# Side-chain substitutions in a minibinder against a Sulfolobaceae SHSP domain-containing protein

The site on this target, an SHSP domain-containing protein from Sulfolobaceae, poses a problem of mixed chemistry. Nonpolar and charged side chains lie together along a helical stretch, beside loops and strands, so a binder must cover the former without stranding the latter away from water. All structures and binding effects here are computed, and none has been tested by experiment.

Target sequence: MVHPSKTAENSVEEEEHEMMEPIKKELSKRIEEASREFYENVLPPMDIYEQEGYLFIVADLAGFQKDNIKVRLVSEDYIEIKAERENKTEGTKYLSQRPSKIERGIRLPLRIKTDQGISAKYDNGVLTIKAPVQSGGVTIKVE

Starting binder, 65 residues in two helices: GPEEAAEEIRALLERMKELTEEYKRKYRESQEAGKMDYAKLNRLEEEFDRTLEEAVRKDQALLRM

Backbone model:
Amino acid sequence: MVHPSKTAENSVEEEEHEMMEPIKKELSKRIEEASREFYENVLPPMDIYEQEGYLFIVADLAGFQKDNIKVRLVSEDYIEIKAERENKTEGTKYLSQRPSKIERGIRLPLRIKTDQGISAKYDNGVLTIKAPVQSGGVTIKVE
Amino acid sequence: GPEEAAEEIRALLERMKELTEEYKRKYRESQEAGKMDYAKLNRLEEEFDRTLEEAVRKDQALLRM
Repeated sequence: MVHPSKTAENSVEEEEHEMMEPIKKELSKRIEEASREFYENVLPPMDIYEQEGYLFIVADLAGFQKDNIKVRLVSEDYIEIKAERENKTEGTKYLSQRPSKIERGIRLPLRIKTDQGISAKYDNGVLTIKAPVQSGGVTIKVE
Repeated sequence: GPEEAAEEIRALLERMKELTEEYKRKYRESQEAGKMDYAKLNRLEEEFDRTLEEAVRKDQALLRM
């Protein structure tokens, strides 16, 4: 009958620690990647409303530089917002929800005029897009 | 133990993946229907937040093992 020695048991524990280190590193990486993927699709939070013939999109985009925010009108009813930044964090991360990249496509509830009067302003971390709404039709006079 | 903790984290990662796909699908469906179901989207976000917080907590515990 063979009993493992105390040294042999310590060697097995050390070997198990070495086998676990790559797994721990990979799991931490996967958590950060999963978080980034989700929030890139969820952010920014926004309101869309119509007032006085204009459609407004108001989005919270704190922490980005204006030059790194791109707003692209894809069609009369589809707008794309892209934003990028570097999130430099030193030390132990306990929560990482702030994405370094946002790419959000927005299907508009109304068609907008694409050739005039569209503006975007970024101030205090808030992006405001203002676009004129297309007319609903014309009145035809009955004779 | 560490192996069990790793498996719990993998299960949470699978749940996070499921929530992400469900969010993307529901968002697309709501846009195509012309009615945004923000209540459902908010609930999915809240569930993701809770799942992520648990995954991070277990990950930190595993790293200390």

Each trial modifies the parent sequence, meaning the best design so far, and is compared with it. Substitutions always refer to the binder.

## 1. D49E

D49E is predicted to be harmless but brings no gain. In helix 2, the aspartate hydrogen-bonds to target Y39, whereas the longer glutamate only grazes target Y39 and Q97. That bond appears dispensable here, and the parent sequence stands.

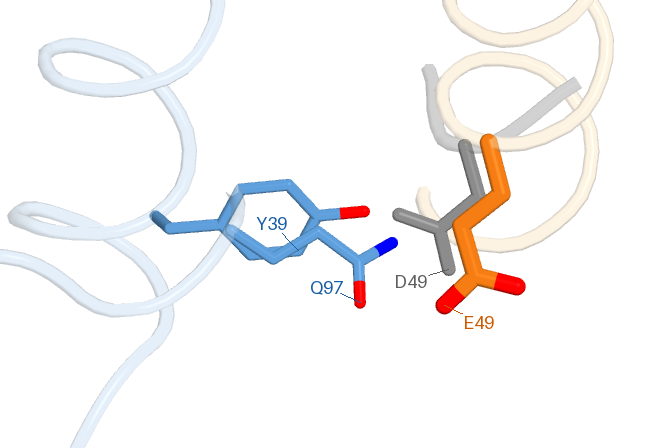
D49E beside target Y39 and Q97, with the old side chain gray, the new one orange and target residues blue. Here and below, any dashes link polar atoms that lie close in one sampled model; the text follows the consensus of the predictions, so the two can differ.

## 2. L62F

L62F leaves the score about level. The helix 2 leucine contacts target K24, while phenylalanine spreads across target M20, I23, K24 and L27. A backbone hydrogen bond to target K24 passes from binder position 62 to L63. Broader coverage alone yields no evident advantage, and the substitution is not adopted.

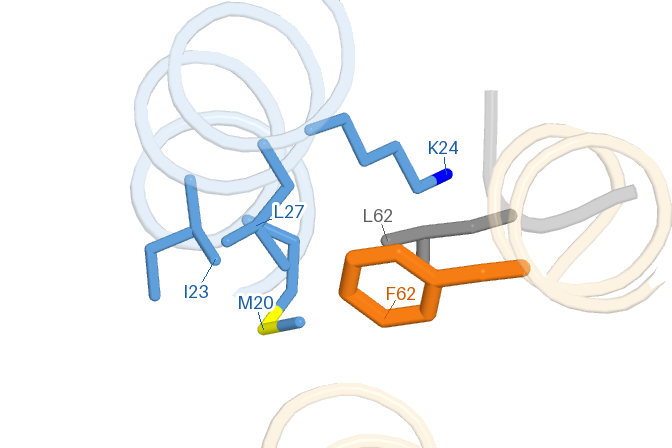
L62F with target M20, I23, K24 and L27.

## 3. K35R

K35R performs much like the parent sequence in silico and is set aside. The exchange conserves a positive charge in the binder's connecting loop, where neither side chain engages the target consistently.

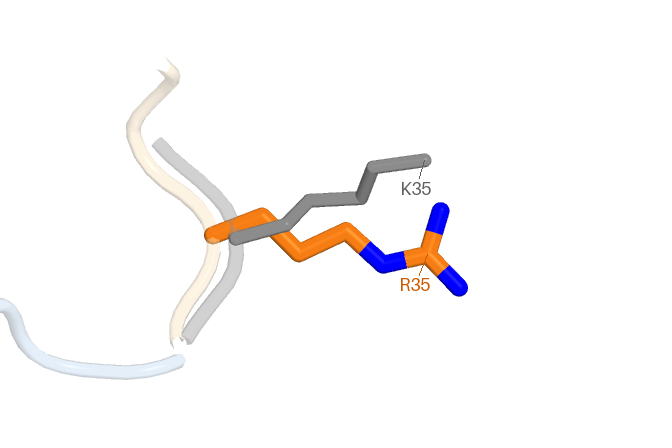
K35R, with the old binder overlaid on the new pose and no target residue near enough to draw.

## 4. D49E/E53Q/L62M

D49E/E53Q/L62M is expected to bind about as well as the parent sequence, which is retained. Position 49 again gives up its hydrogen bond to target Y39, and position 53 stays out of contact. M62 reaches target K24 and L27 but lacks the leucine's backbone hydrogen bond. Elsewhere, binder E3 meets target M20, and binder D59 forms a salt bridge with target K24. These changes may offset one another or each matter little.

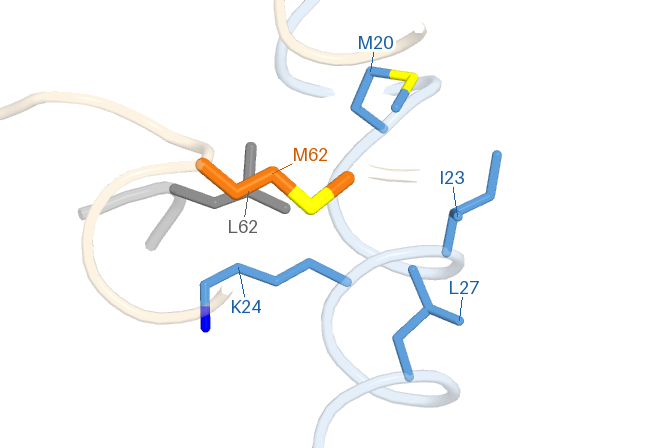
L62M with target M20, I23, K24 and L27.

## 5. L13A/D49Y/L52Q

The predicted effect of L13A/D49Y/L52Q is neutral, so it is not kept. Shortening L13 in helix 1 trades packing against target R30 and I31 for marginal contact, and Y49 merely brushes target Y39. Q52, however, turns a packing contact with target S35 into a hydrogen bond, as suits an amide beside a hydroxyl. Binder R10 and M16 also gain contacts with target L27 and S35, respectively, perhaps compensating for the losses.

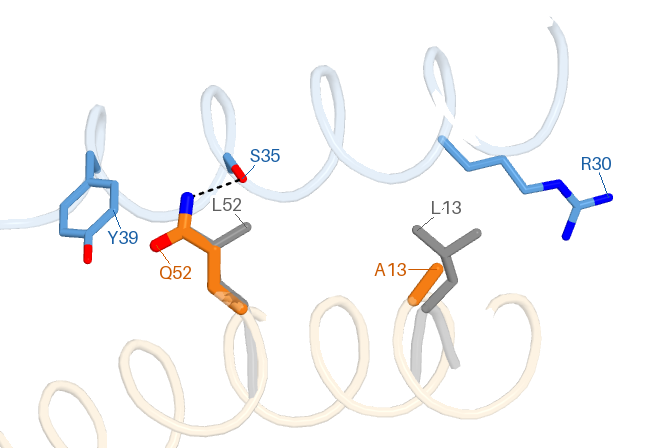
L52Q and L13A with target R30, S35 and Y39, the old binder overlaid on the new pose.

## 6. E45K/E47M/L62F

E45K/E47M/L62F outperforms the parent sequence in silico and replaces it. In helix 2, K45 keeps the glutamate's contacts with target F38 and V42 and adds Y39, plausibly through its long methylene chain. Position 47 remains off the interface, and F62 again covers target M20, I23, K24 and L27.

Helix 1 contacts also change. Binder Y23 gains a hydrogen bond to the target L43 backbone, while binder Y27 meets L43 and switches its hydrogen bond from target R104 to the G105 backbone. L62F was neutral alone, and no single substitution can be credited.

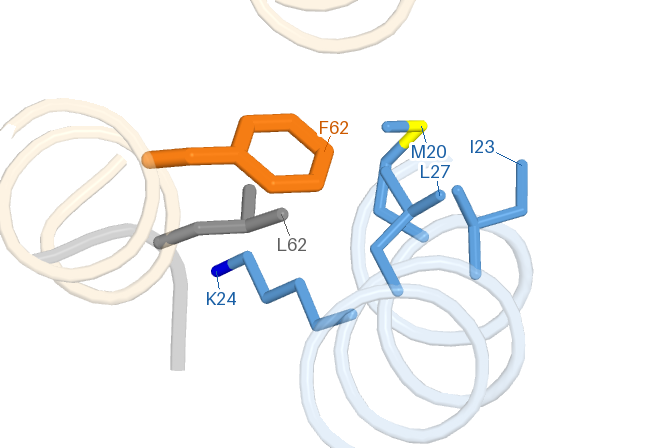
L62F with target M20, I23, K24 and L27.

## 7. K24T/G34Y/M36E

K24T/G34Y/M36E is far inferior by the score and is discarded. The variant cannot be placed reliably on the target, so its contacts are unknown. In the parent sequence, binder K24 forms a salt bridge with target E37 and touches N41, while loop residues G34 and M36 lie by target R107. Losing the ion pair, the glycine's flexibility or the methionine's packing could each contribute.

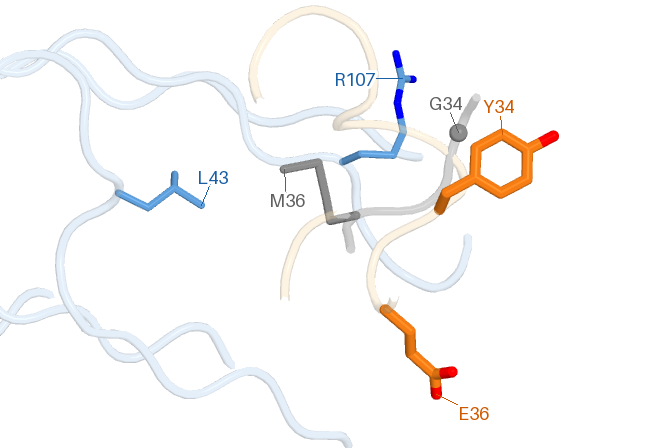
G34Y and M36E with target L43 and R107, the variant overlaid on the earlier design's pose.

## 8. L13F/Y23H/K45W

L13F/Y23H/K45W is expected to be a weaker binder and is not carried forward. F13 keeps target R30 but loses I31. H23 still rests against target F38 and V42, but lacks the tyrosine's hydrogen bond to the L43 backbone. Although W45 adds contact with target L43, binder Y27 and Y38 both lose it. Disruption around this target loop is a plausible cause, though the substitutions are not separated.

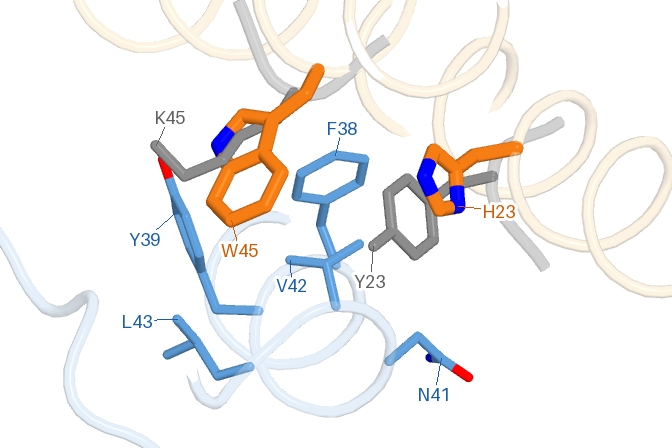
K45W and Y23H with target F38, Y39, N41, V42 and L43.

## 9. K45V/D59S/M65H

K45V/D59S/M65H underperforms in silico, leaving the parent sequence in place. V45 retains target F38 and V42 but not Y39. In helix 2, D59 hydrogen-bonds to target S28 and lies against I31, whereas the shorter serine scarcely reaches either. The terminal H65 loses the methionine's faint contacts with target H17 and K24. Reduced reach along helix 2 may account for the decline.

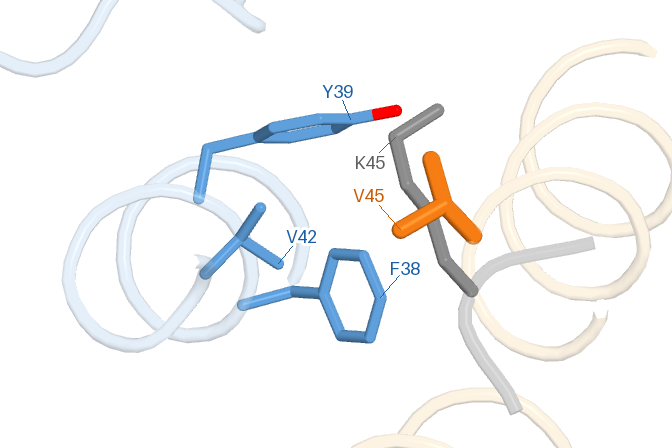
K45V with target F38, Y39 and V42.

## 10. Q31L

Q31L is predicted to be helpful and enters the parent sequence. Near the end of helix 1, glutamine hydrogen-bonds to target Y78 and the G105 backbone. Leucine forfeits both bonds but remains against Y78, and its own backbone now bonds to target R107. Binder Y23 also gains contact with target N41. A nonpolar side chain probably suits the Y78 ring because it costs less to remove from water than an amide does.

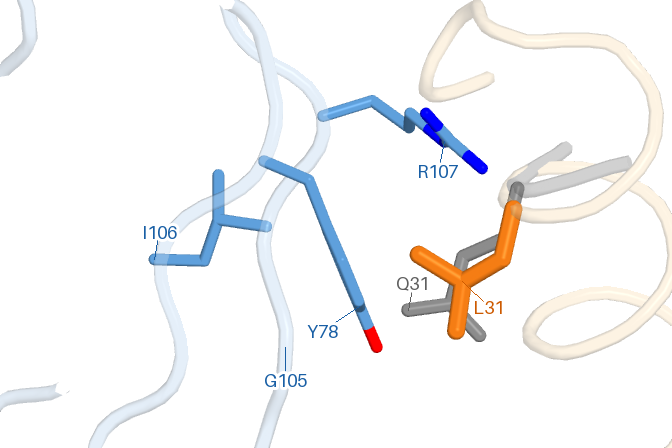
Q31L with target Y78, G105, I106 and R107.

## 11. Y27L/D49I/V56Y

Y27L/D49I/V56Y is predicted to be very harmful and is rejected. Binder Y27 spans target L43 and R104 and bonds to the G105 backbone, but leucine makes no lasting contact. Binder Y23 and Y38 lose their interactions with target L43 as well. I49 cannot keep the hydrogen bond to target Y39, while Y56 improves on valine's slight contact by meeting target I31 and L95. Because other trials tolerate losing the bond at 49, removal of Y27 is the likelier cause, although the bulk of Y56 may contribute.

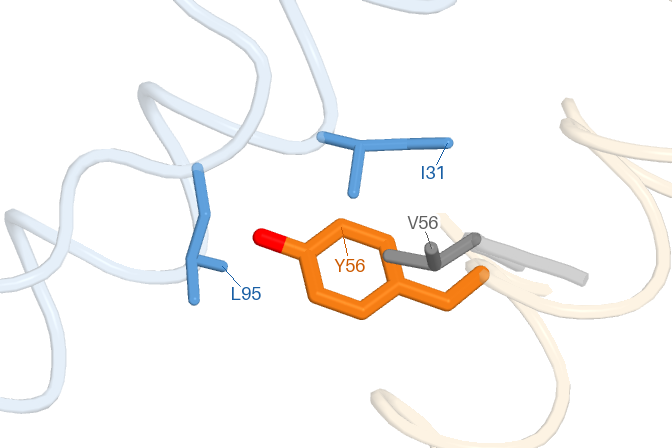
V56Y with target I31 and L95.

## 12. Y23L

With Y23L, the design is expected to be a much weaker binder, so tyrosine stays. Leucine preserves contact with target F38 and V42 but loses N41 and the hydrogen bond to the L43 backbone. Binder Y27 also disengages from target L43 and G105, and binder Y38 from L43. This single substitution suggests that Y23 organizes a network that nonpolar packing alone cannot sustain.

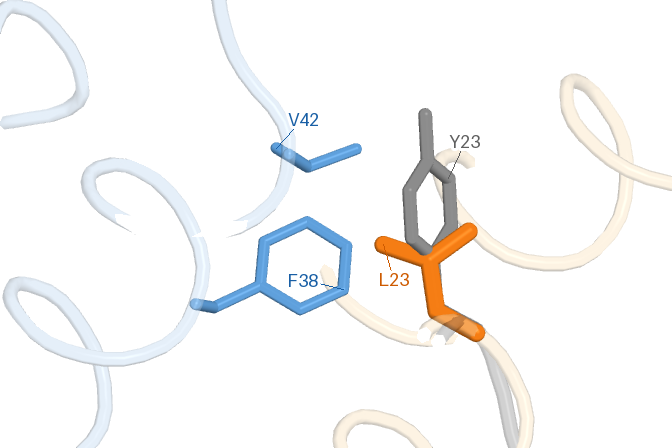
Y23L with target F38 and V42, the old binder overlaid on the new pose.

## 13. P2E

P2E makes no appreciable difference to the score and is not retained. At the start of helix 1, glutamate keeps the proline's contact with target M20 and adds a salt bridge with target K24. An ion pair at a helix end may be too exposed to water to contribute much.

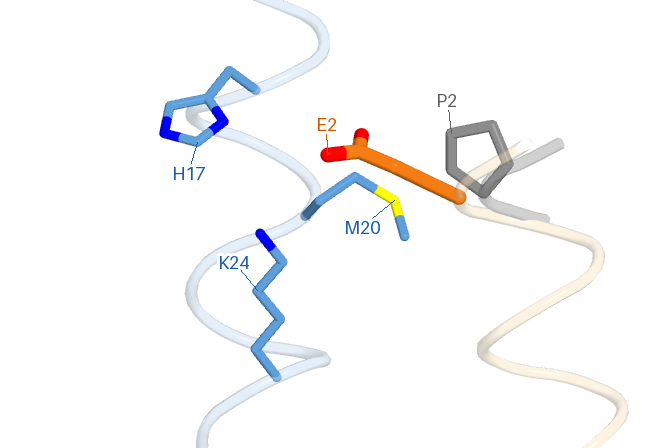
P2E with target H17, M20 and K24.

## 14. K26A/K35R/D49E

K26A/K35R/D49E is superior by the score and becomes the parent sequence. Position 26 in helix 1 has no persistent target contact before or after, and R35, like the lysine, only skims target R107. This time E49 preserves the hydrogen bond to target Y39. Binder M36 gains target I106, while binder K45 and F48 lose Y39. The contacts do not clearly explain the gain. K35R and D49E were each neutral in the starting sequence, and K26A is not tested alone.

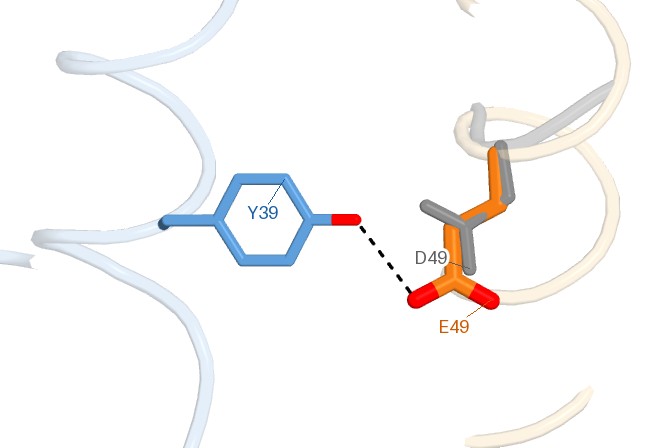
D49E with target Y39.

## 15. I9M/R10F/M36I

I9M/R10F/M36I underperforms by a wide margin in silico and is dropped. In helix 1, M9 keeps target L27 but loses I31, while F10 meets L27 and removes a positive charge near target R30. In the loop, I36 contacts target L43 in place of I106 and R107, and the backbone bond from binder L31 to R107 disappears. These losses may outweigh any relief of charge repulsion.

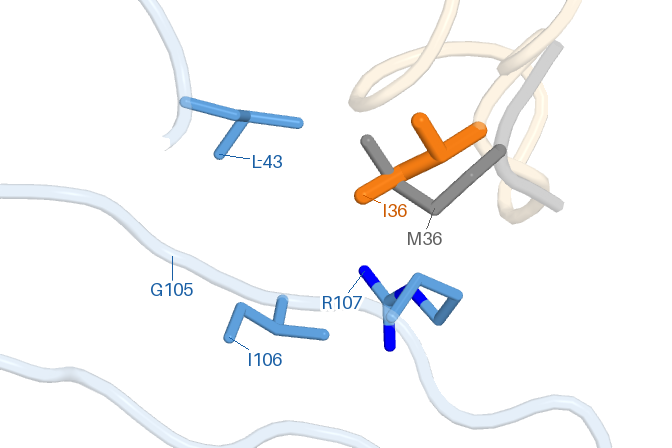
M36I with target L43, G105, I106 and R107.

## 16. T20Y/L52V/A55W

Much weaker binding is predicted for T20Y/L52V/A55W, and the parent sequence is unchanged. Modeling yields no trustworthy arrangement of this complex. In the parent sequence, binder T20 sits against target E37 and F38, A55 against target I31, and L52 against target S35 and L95. Large rings at the two compact positions may prevent close approach, although shortening L52 could also matter.

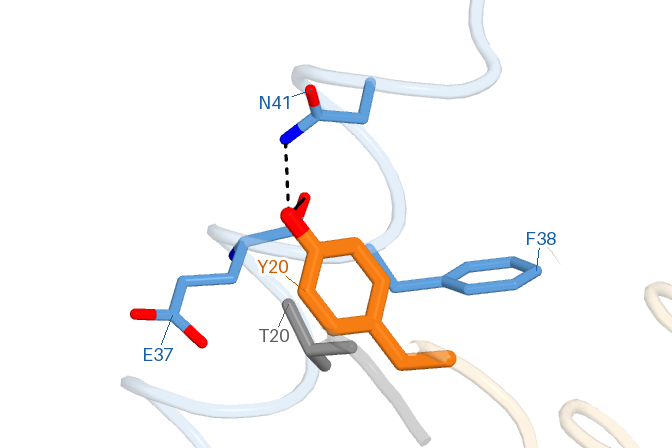
T20Y with target E37, F38 and N41.

## 17. V56L

V56L is predicted to be harmless, without enough benefit to be adopted. The helix 2 valine lightly touches target I31, Y94 and L95, whereas leucine settles against I31 alone. This modest redistribution of nonpolar contact appears to matter little.

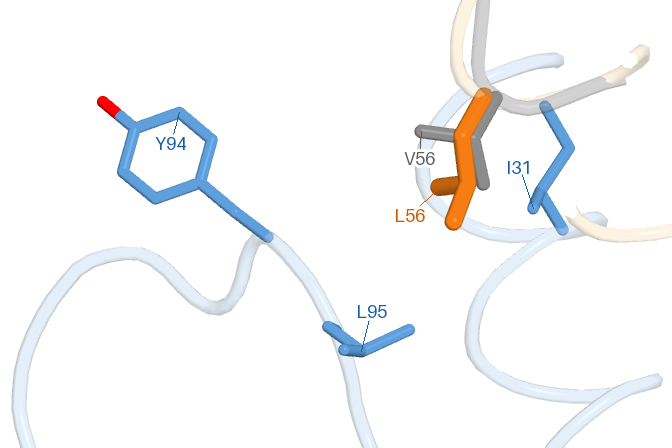
V56L with target I31, Y94 and L95.

## The resulting design and the target's preferences

The best design comes from trial 14 and carries K26A/Q31L/K35R/E45K/E47M/D49E/L62F. It is far superior to the starting binder by the score, and its interface is modeled with confidence.

Final sequence: GPEEAAEEIRALLERMKELTEEYKRAYRESLEAGRMDYAKLNRLKEMFERTLEEAVRKDQAFLRM

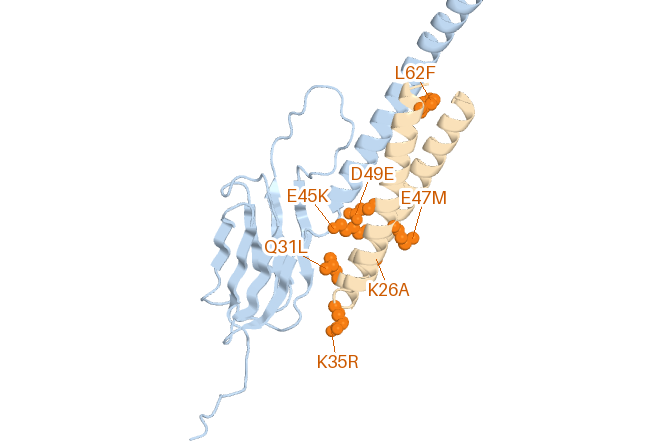
The whole final complex, with the target pale blue, the binder pale orange and side chains that differ from the start as orange spheres.

The predictions favor tyrosine at binder position 23, where it covers target F38 and V42 and bonds to the L43 backbone, and leucine at 31 against target Y78. Single substitutions support both choices. Combined trials suggest keeping binder Y27 for its bond to target G105, M36 beside target I106 and R107, and K24 paired with target E37.

Along the target helix, the favored design places binder I9 and a small A55 against target I31, a compact T20 and a flexible K45 against target F38, and D59 within hydrogen-bonding reach of target S28. Binder positions 2, 35, 49 and 62 are more permissive, and extra contacts there do not by themselves ensure a gain. The predictions disfavor replacing the tyrosines at 23 and 27 with shorter side chains, and also the combinations that remove M36 or put large aromatic rings at 20 and 55.